Substitutions in a minibinder against the FAD assembly factor SdhE

Target, SdhE from Rhodobacterales: MIEAEDARLKRMSMRSWRRGTKEMDLILGPWSDAHLAGLSEERLALYDSLLNENDQDLLPWVLGQREPPAHLAALIAEIGAFARSRLAR

Starting binder, 69 residues: SIEKEVEQLLFALELVVAAEQEGEEPDESFLESFIKKLKNASPEVRERLEELIKDDPDLYEKFIEILNQ

The two are predicted to dock like this:
């Protein structure tokens, strides 16, 4: 059980860091490093579904250029805010 | 709104520069879309963006480079 959860989190971390674009790596990777281990099962399942979306949709959603699906909107906003805070100069 | 558009362009610019500083080229489709949005932005939006980045040489140089394309 603990080993299965560890393997799941490791796979989700890899899916966060190995997108298909560097921009999405820089958005999802650091967020997953900071939050993944602390997520409830409900939020893990939600993030898992977010990871199934393609970068062509995720990036405009995170940047605020397109409205995300309602069930992902709050999580997308959290991810975007974290990325903006990290990138702010 | 103007403020929202400025924030979105700033975020995109910061992301482009961060990707380049990692030693990789920005995604071509993303970069093309960003360039188009920046060039089509109103003068007020571009002026506000420039004010926010003028003291950051990396961001400012990229901003100018794109506008000269």
């Amino acid at each position: 059980m603990i080993e299965a959860e560890d393997a799941r989190l490791k796979r989700m971390s890899m899916r966060s860091w190995r997108r298909g674009t560097k921009e999405m790596d820089l958005i999802l990777g650091p967020w997953s490093d900071a939050h993944l281990a602390g997520l409830s099962e409900e939020r893990l399942a939600l993030y898992d579904s977010l990871l199934n979306e393609n970068d062509q949709d995720l990036l405009p959603w995170v940047l605020g250029q397109r409205e995300p699906p309602a069930h992902l909107a709050a999580l997308i906003a959290e991810i975007g805010a974290f990325a903006r805070s990290r990138l702010a100069r | 709104s103007i403020e929202k558009e400025v924030e979105q362009l700033l975020f995109a610019l910061e992301l482009v520069v961060a990707a380049e500083q990692e030693g990789e080229e920005p995604d071509e489709s993303f970069l093309e879309s960003f360039i188009k949005k920046l060039k089509n932005a109103s003068p007020e939006v571009r002026e506000r963006l420039e004010e926010l980045i003028k003291d950051d040489p990396d961001l400012y140089e990229k901003f100018i480079e794109i506008l000269n394309q």

The site combined a nonpolar patch on the target's helices (Leu26, Ile27, Leu59, Val62, Leu63, Ala83 and Leu87) with charged neighbors, including Lys22, Glu23 and Arg84. The starting binder met it mainly through its first two helices. Nothing was assayed: all structures and effects on binding were model predictions.

Trial 1 changed the binder's glutamate 14 to glutamine and glutamate 24 to histidine, and predicted binding was enhanced. Gln14, in the first helix, lay against the target's Leu87 as the glutamate had. His24, in the following loop, settled against the target's Lys22, which Glu24 had only grazed. Elsewhere, the binder's Glu7 gained contact with Arg84 and its Leu15 with Leu87, while its Glu22 left Leu26 and its Asp56 and Asp58 lost their salt bridges to Arg89. Removing a charge beside a leucine may have helped, as may the closer fit at Lys22, but neither substitution was tested alone. Both were carried forward.

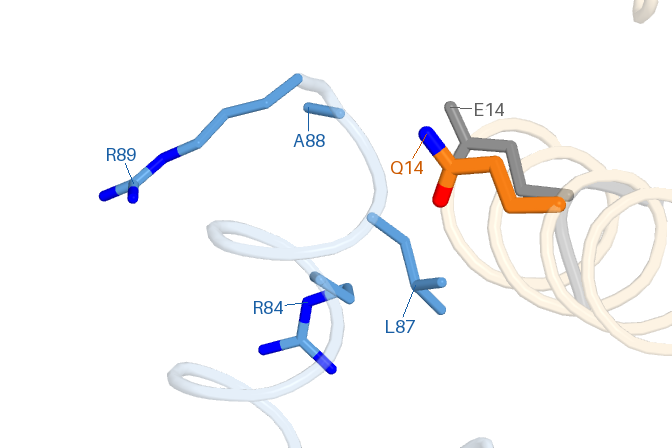
Glutamate 14 to glutamine near the target's Arg84, Leu87, Ala88 and Arg89, with the old side chain gray, the new one orange and target residues blue. Dashes in these pictures mark polar contacts in a single prediction; the discussion ignores those that don't recur across predictions.

Trial 2 changed phenylalanine 11 to glutamine and glutamine 14 to tryptophan. Judged against the best design so far, the predicted effect was a large reduction in binding. From the first helix, Phe11 had reached the target's Val62, Leu63, Gly80, Ala83, Arg84 and Leu87. The variant could not be placed reliably on the target. A polar amide in that largely nonpolar pocket was a plausible cause, though the bulky tryptophan may also have interfered.

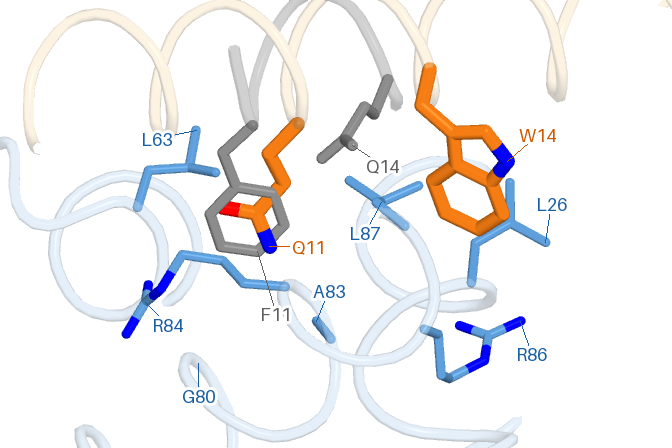
Phenylalanine 11 to glutamine and glutamine 14 to tryptophan, near the target's Leu63, Arg84 and Leu87.

In trial 3, phenylalanine 11 to valine yielded a binder predicted to grip the target far less firmly. Valine kept only Leu63 and Arg84 of the ring's partners, and a new hydrogen bond from the binder's Gln14 to the backbone of Leu87 did not compensate. Valine was nonpolar but apparently too short to fill the pocket.

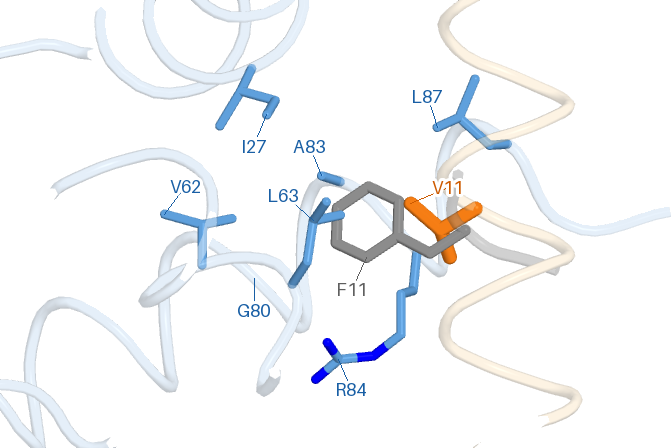
Phenylalanine 11 to valine, with the target's Val62, Leu63, Ala83 and Arg84.

Trial 4 changed phenylalanine 11 to isoleucine, which was predicted to bind far worse than the best design so far. Isoleucine reached the target's Leu63, Ala83, Arg84 and Leu87 but missed Val62 and Gly80, and the same Gln14 hydrogen bond appeared. Together with valine, this suggested that a branched aliphatic chain could not replace the reach and flat face of the ring.

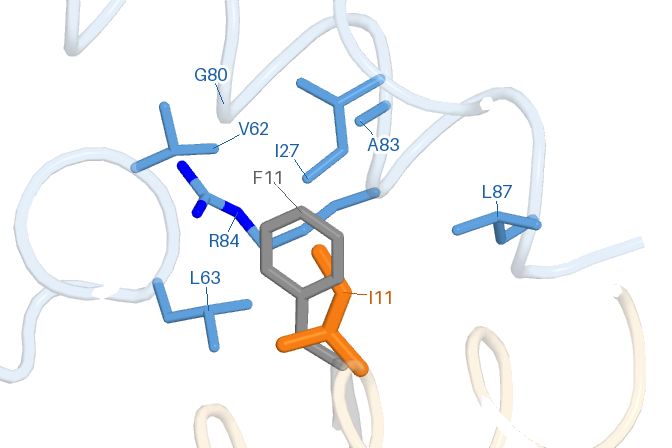
Phenylalanine 11 to isoleucine, with the target's Val62, Leu63, Gly80 and Leu87.

Trial 5 changed leucine 15 to aspartate, and predicted binding was greatly diminished. Leu15, one helical turn from Phe11, had rested against the target's Ile27 and Leu87. The variant had no dependable bound arrangement, probably because burying a carboxylate among these residues would strip it of water without offering it a partner.

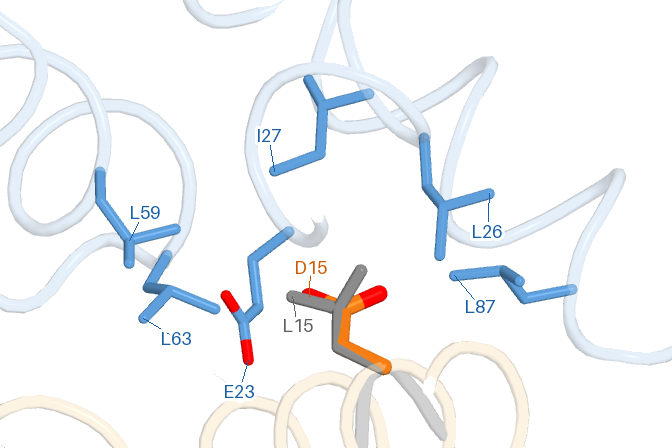
Leucine 15 to aspartate, laid onto the earlier design's pose, near the target's Leu26, Ile27 and Leu87.

Trial 6 combined phenylalanine 11 to isoleucine with phenylalanine 30 to asparagine, and the computed effect on binding was a large reduction. Phe30, in the second helix, had covered the target's Glu23, Leu59 and Leu63. Isoleucine 11 alone had been costly but still gave a defined complex, whereas this pair did not. That hinted that the ring at position 30 also helped seat the binder.

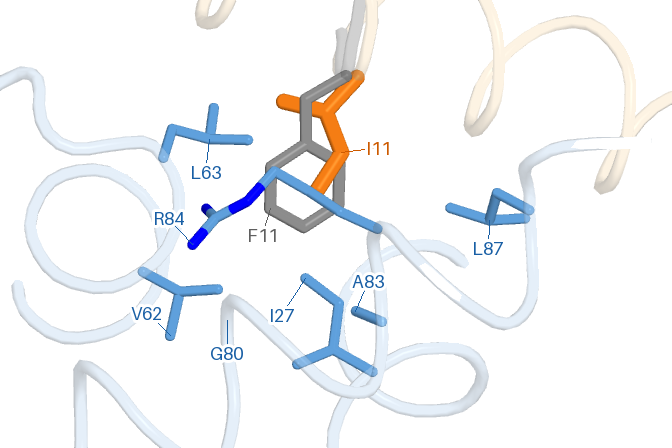
Phenylalanine 11 to isoleucine in trial 6, near the target's Val62, Leu63 and Arg84.

In trial 7, glutamate 22 to lysine with phenylalanine 30 to alanine gave a binder expected to hold the target much less firmly. The binder's Glu22, in the first helix, had formed a salt bridge with the target's Lys22; the new lysine put like charges together and only brushed that residue and Leu26. Ala30 retained Leu59 but lost Glu23 and Leu63. The binder's Ala19 gained contact with Glu23, and its Phe11 slipped off Gly80. Either charge repulsion or the missing ring could have explained the loss.

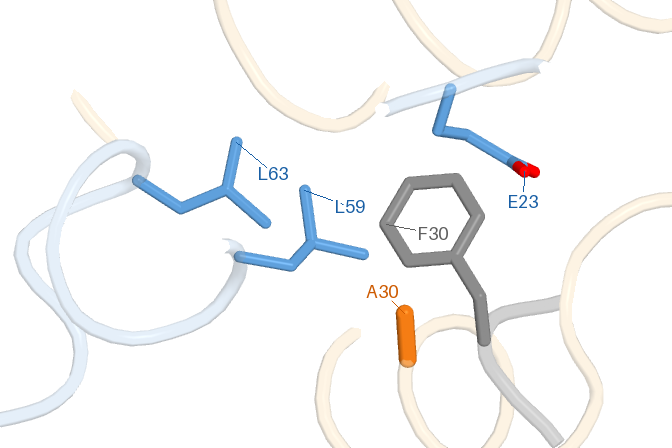
Phenylalanine 30 to alanine, with the target's Glu23, Leu59 and Leu63.

Trial 8 changed glutamate 7 to aspartate, which was predicted to bind about as well as the best design so far. Glu7, early in the first helix, had made a salt bridge with the target's Arg84, while the shorter aspartate made no lasting contact. The bridge seemed to be worth little, as is common where water competes for both charges. Glu7 was kept.

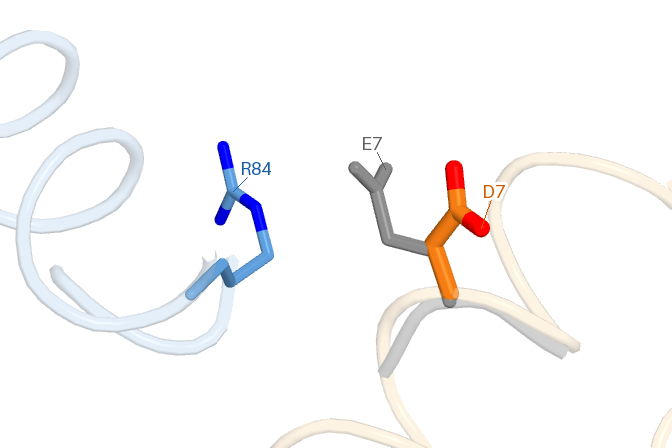
Glutamate 7 to aspartate, beside the target's Arg84.

Trial 9 changed alanine 18 to glutamine, and predicted binding was essentially preserved. Ala18, in the first helix, had scarcely reached the target's Leu26 and Leu87. Glutamine lay against both, and the binder's Leu15 also gained Leu26. The cost of placing a polar group beside leucines may have offset the added contact. Ala18 stayed.

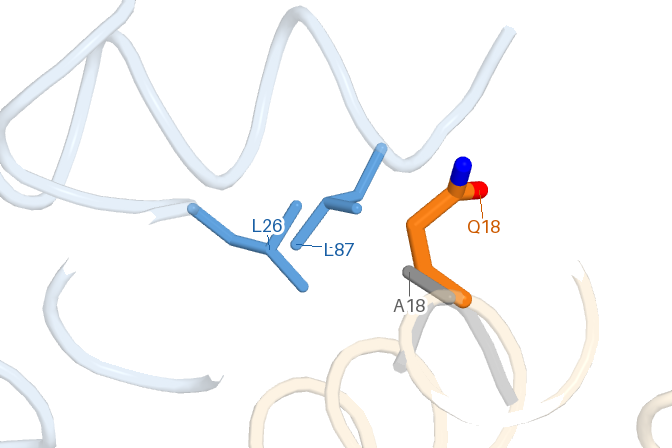
Alanine 18 to glutamine, with the target's Leu26 and Leu87.

Trial 10 changed glutamate 22 to tryptophan, and the modelled effect was a large drop in binding. The indole rested on the target's Leu26, but the salt bridge and packing with the target's Lys22 disappeared, as did the contact between that lysine and the binder's Ala19. Extra nonpolar surface seemed a poor exchange for the hold on the lysine.

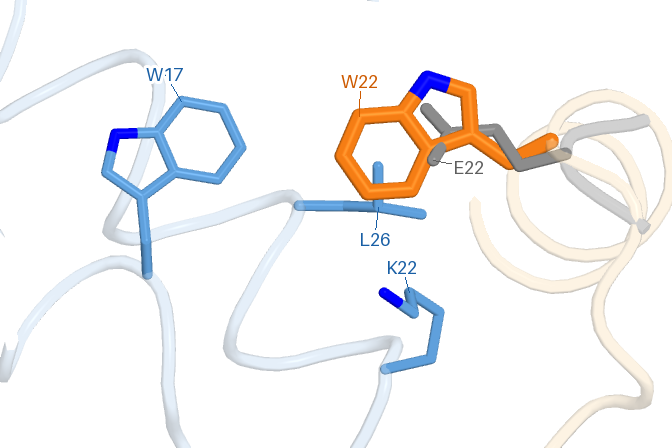
Glutamate 22 to tryptophan, near the target's Trp17, Lys22 and Leu26.

In trial 11, leucine 15 to phenylalanine with alanine 18 to valine yielded a binder predicted to grip far less firmly. No convincing complex emerged, so there were no new contacts to compare. Both substitutions added bulk on the helix face meeting the target's Leu26, Ile27 and Leu87, so crowding was possible, but it could not be assigned to either one.

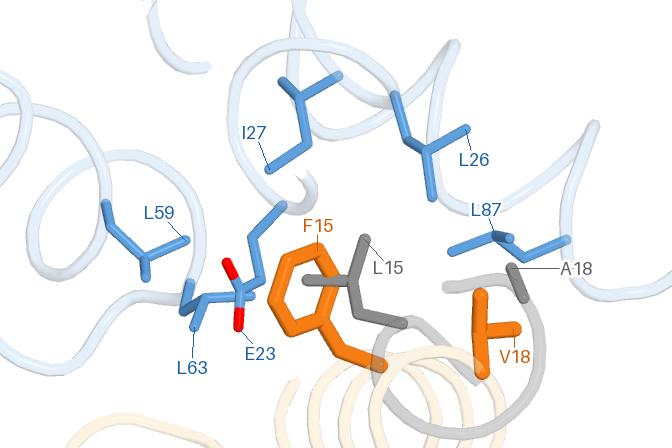
Leucine 15 to phenylalanine and alanine 18 to valine, near the target's Leu26, Ile27 and Leu87.

Trial 12 changed alanine 19 to valine, which was predicted to bind far better than the best design so far. Ala19, late in the first helix, had touched only the target's Lys22; valine reached Glu23 as well. Its extra methyl groups probably filled space against the nonpolar stems of those charged side chains. The binder's Leu15 left Leu87, and its Glu22 regained Leu26 and lost its salt bridge while still lying against the lysine. Val19 was carried forward.

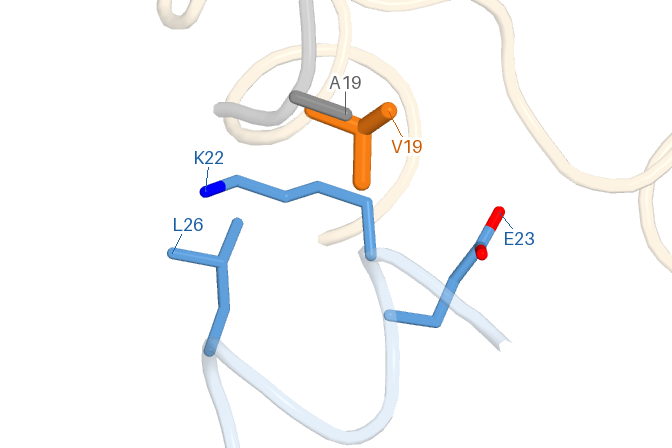
Alanine 19 to valine, with the target's Lys22, Glu23 and Leu26.

Trial 13 changed glutamate 22 to methionine, and predicted binding was diminished. Methionine kept the target's Leu26 but lost its Lys22, and the binder's Leu15 traded Glu23 for Leu87. Every replacement tried at position 22 had loosened contact with that lysine, suggesting that an acidic neighbor suited it even without a steady salt bridge.

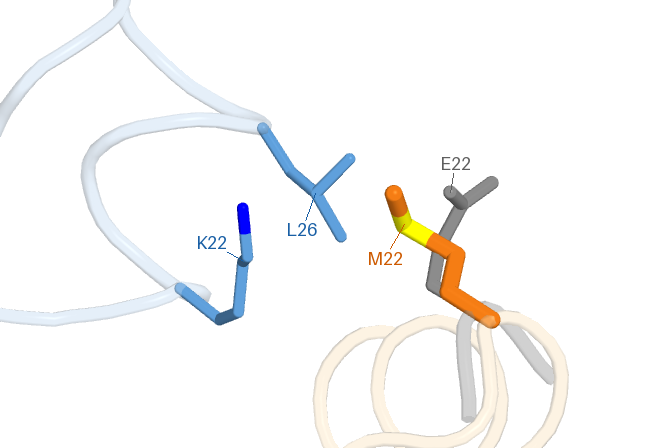
Glutamate 22 to methionine, with the target's Lys22 and Leu26.

Trial 14 changed both phenylalanine 11 and glutamine 14 to valine, and the predicted effect on binding was a large reduction. Val14 still met the target's Leu87, but Val11 held only Arg84. The binder's Leu15 moved from Ile27 to Leu26, its Leu10 reached Ala88, and its Asp27 formed a hydrogen bond with Gln56. Given trial 3, the underfilled pocket at position 11 was the likeliest explanation.

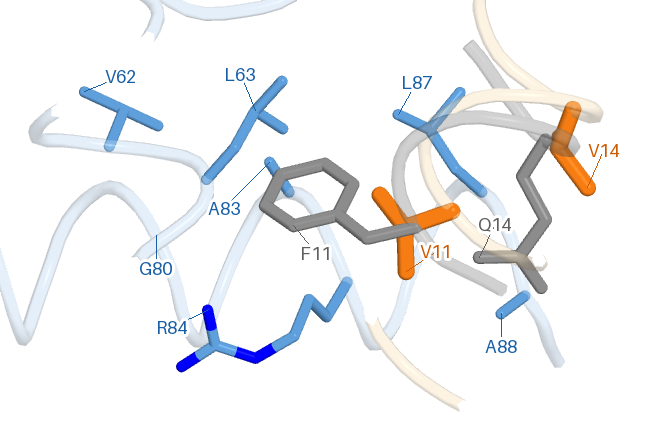
Phenylalanine 11 and glutamine 14 to valine, near the target's Leu63, Arg84 and Leu87.

In trial 15, glutamine 21 to glutamate yielded a binder expected to grip the target about as firmly. Neither side chain at this first-helix position made sustained contact with the target, so the added charge probably stayed in solvent. Gln21 was retained.

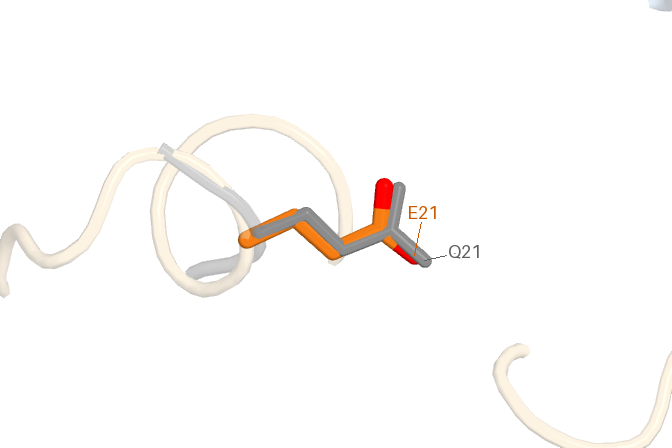
Glutamine 21 to glutamate, with no target residue close enough to draw.

Trial 16 changed leucine 52 to alanine and glutamine 69 to asparagine, a pair predicted to bind about as well as the best design so far. These positions, in the third helix and at the chain's end, did not engage the target before or after, which fitted the outcome. Neither substitution was adopted.

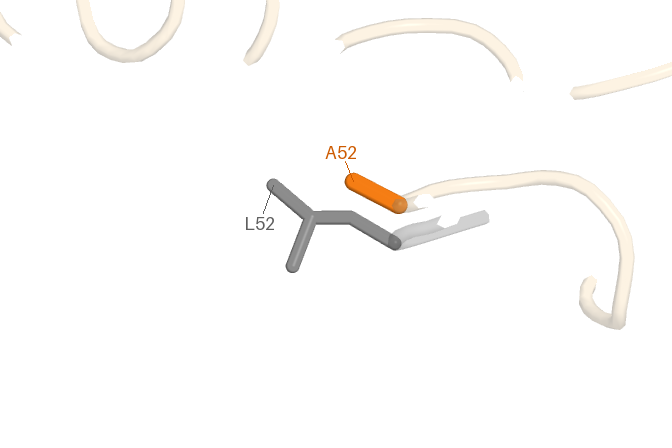
Leucine 52 to alanine, with no target residue near enough to show.

The best design overall came from trial 12 and carried glutamate 14 to glutamine, alanine 19 to valine and glutamate 24 to histidine. It was predicted to bind far better than the starting binder, with a confidently modelled interface.

Final binder: SIEKEVEQLLFALQLVVAVEQEGHEPDESFLESFIKKLKNASPEVRERLEELIKDDPDLYEKFIEILNQ

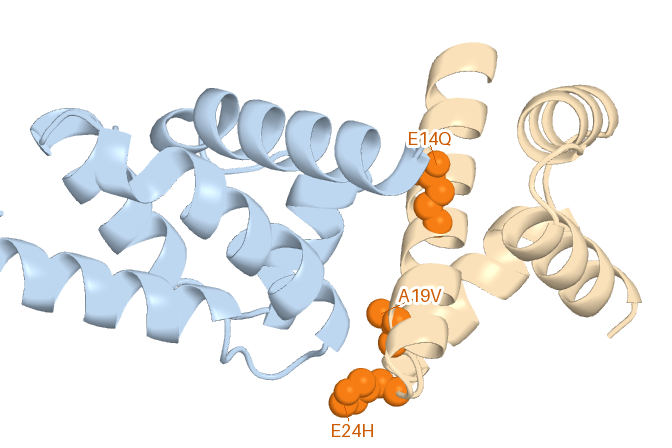
The final complex, with the target pale blue, the binder pale orange and side chains that differ from the start as orange spheres.

The predictions favored a nonpolar center on the binder: phenylalanine at position 11 in the pocket lined by the target's Val62, Leu63, Ala83 and Leu87, leucine at 15 against Ile27, and probably a ring at 30 over Leu59 and Leu63, although position 30 was never varied alone. Around the target's Lys22 and Glu23, they favored valine at binder position 19 and glutamate at 22, with Gln14 and His24 supported only as a pair. The binder's Gln8 and Asp27 made hydrogen bonds to the target's Gly64 and Glu23 but went untested, while positions 7, 18, 21, 52 and 69 tolerated the substitutions tried. The predictions argued against smaller side chains at 11, a charge at 15, added bulk at 15 and 18 together, and nonpolar replacements for the acid at 22.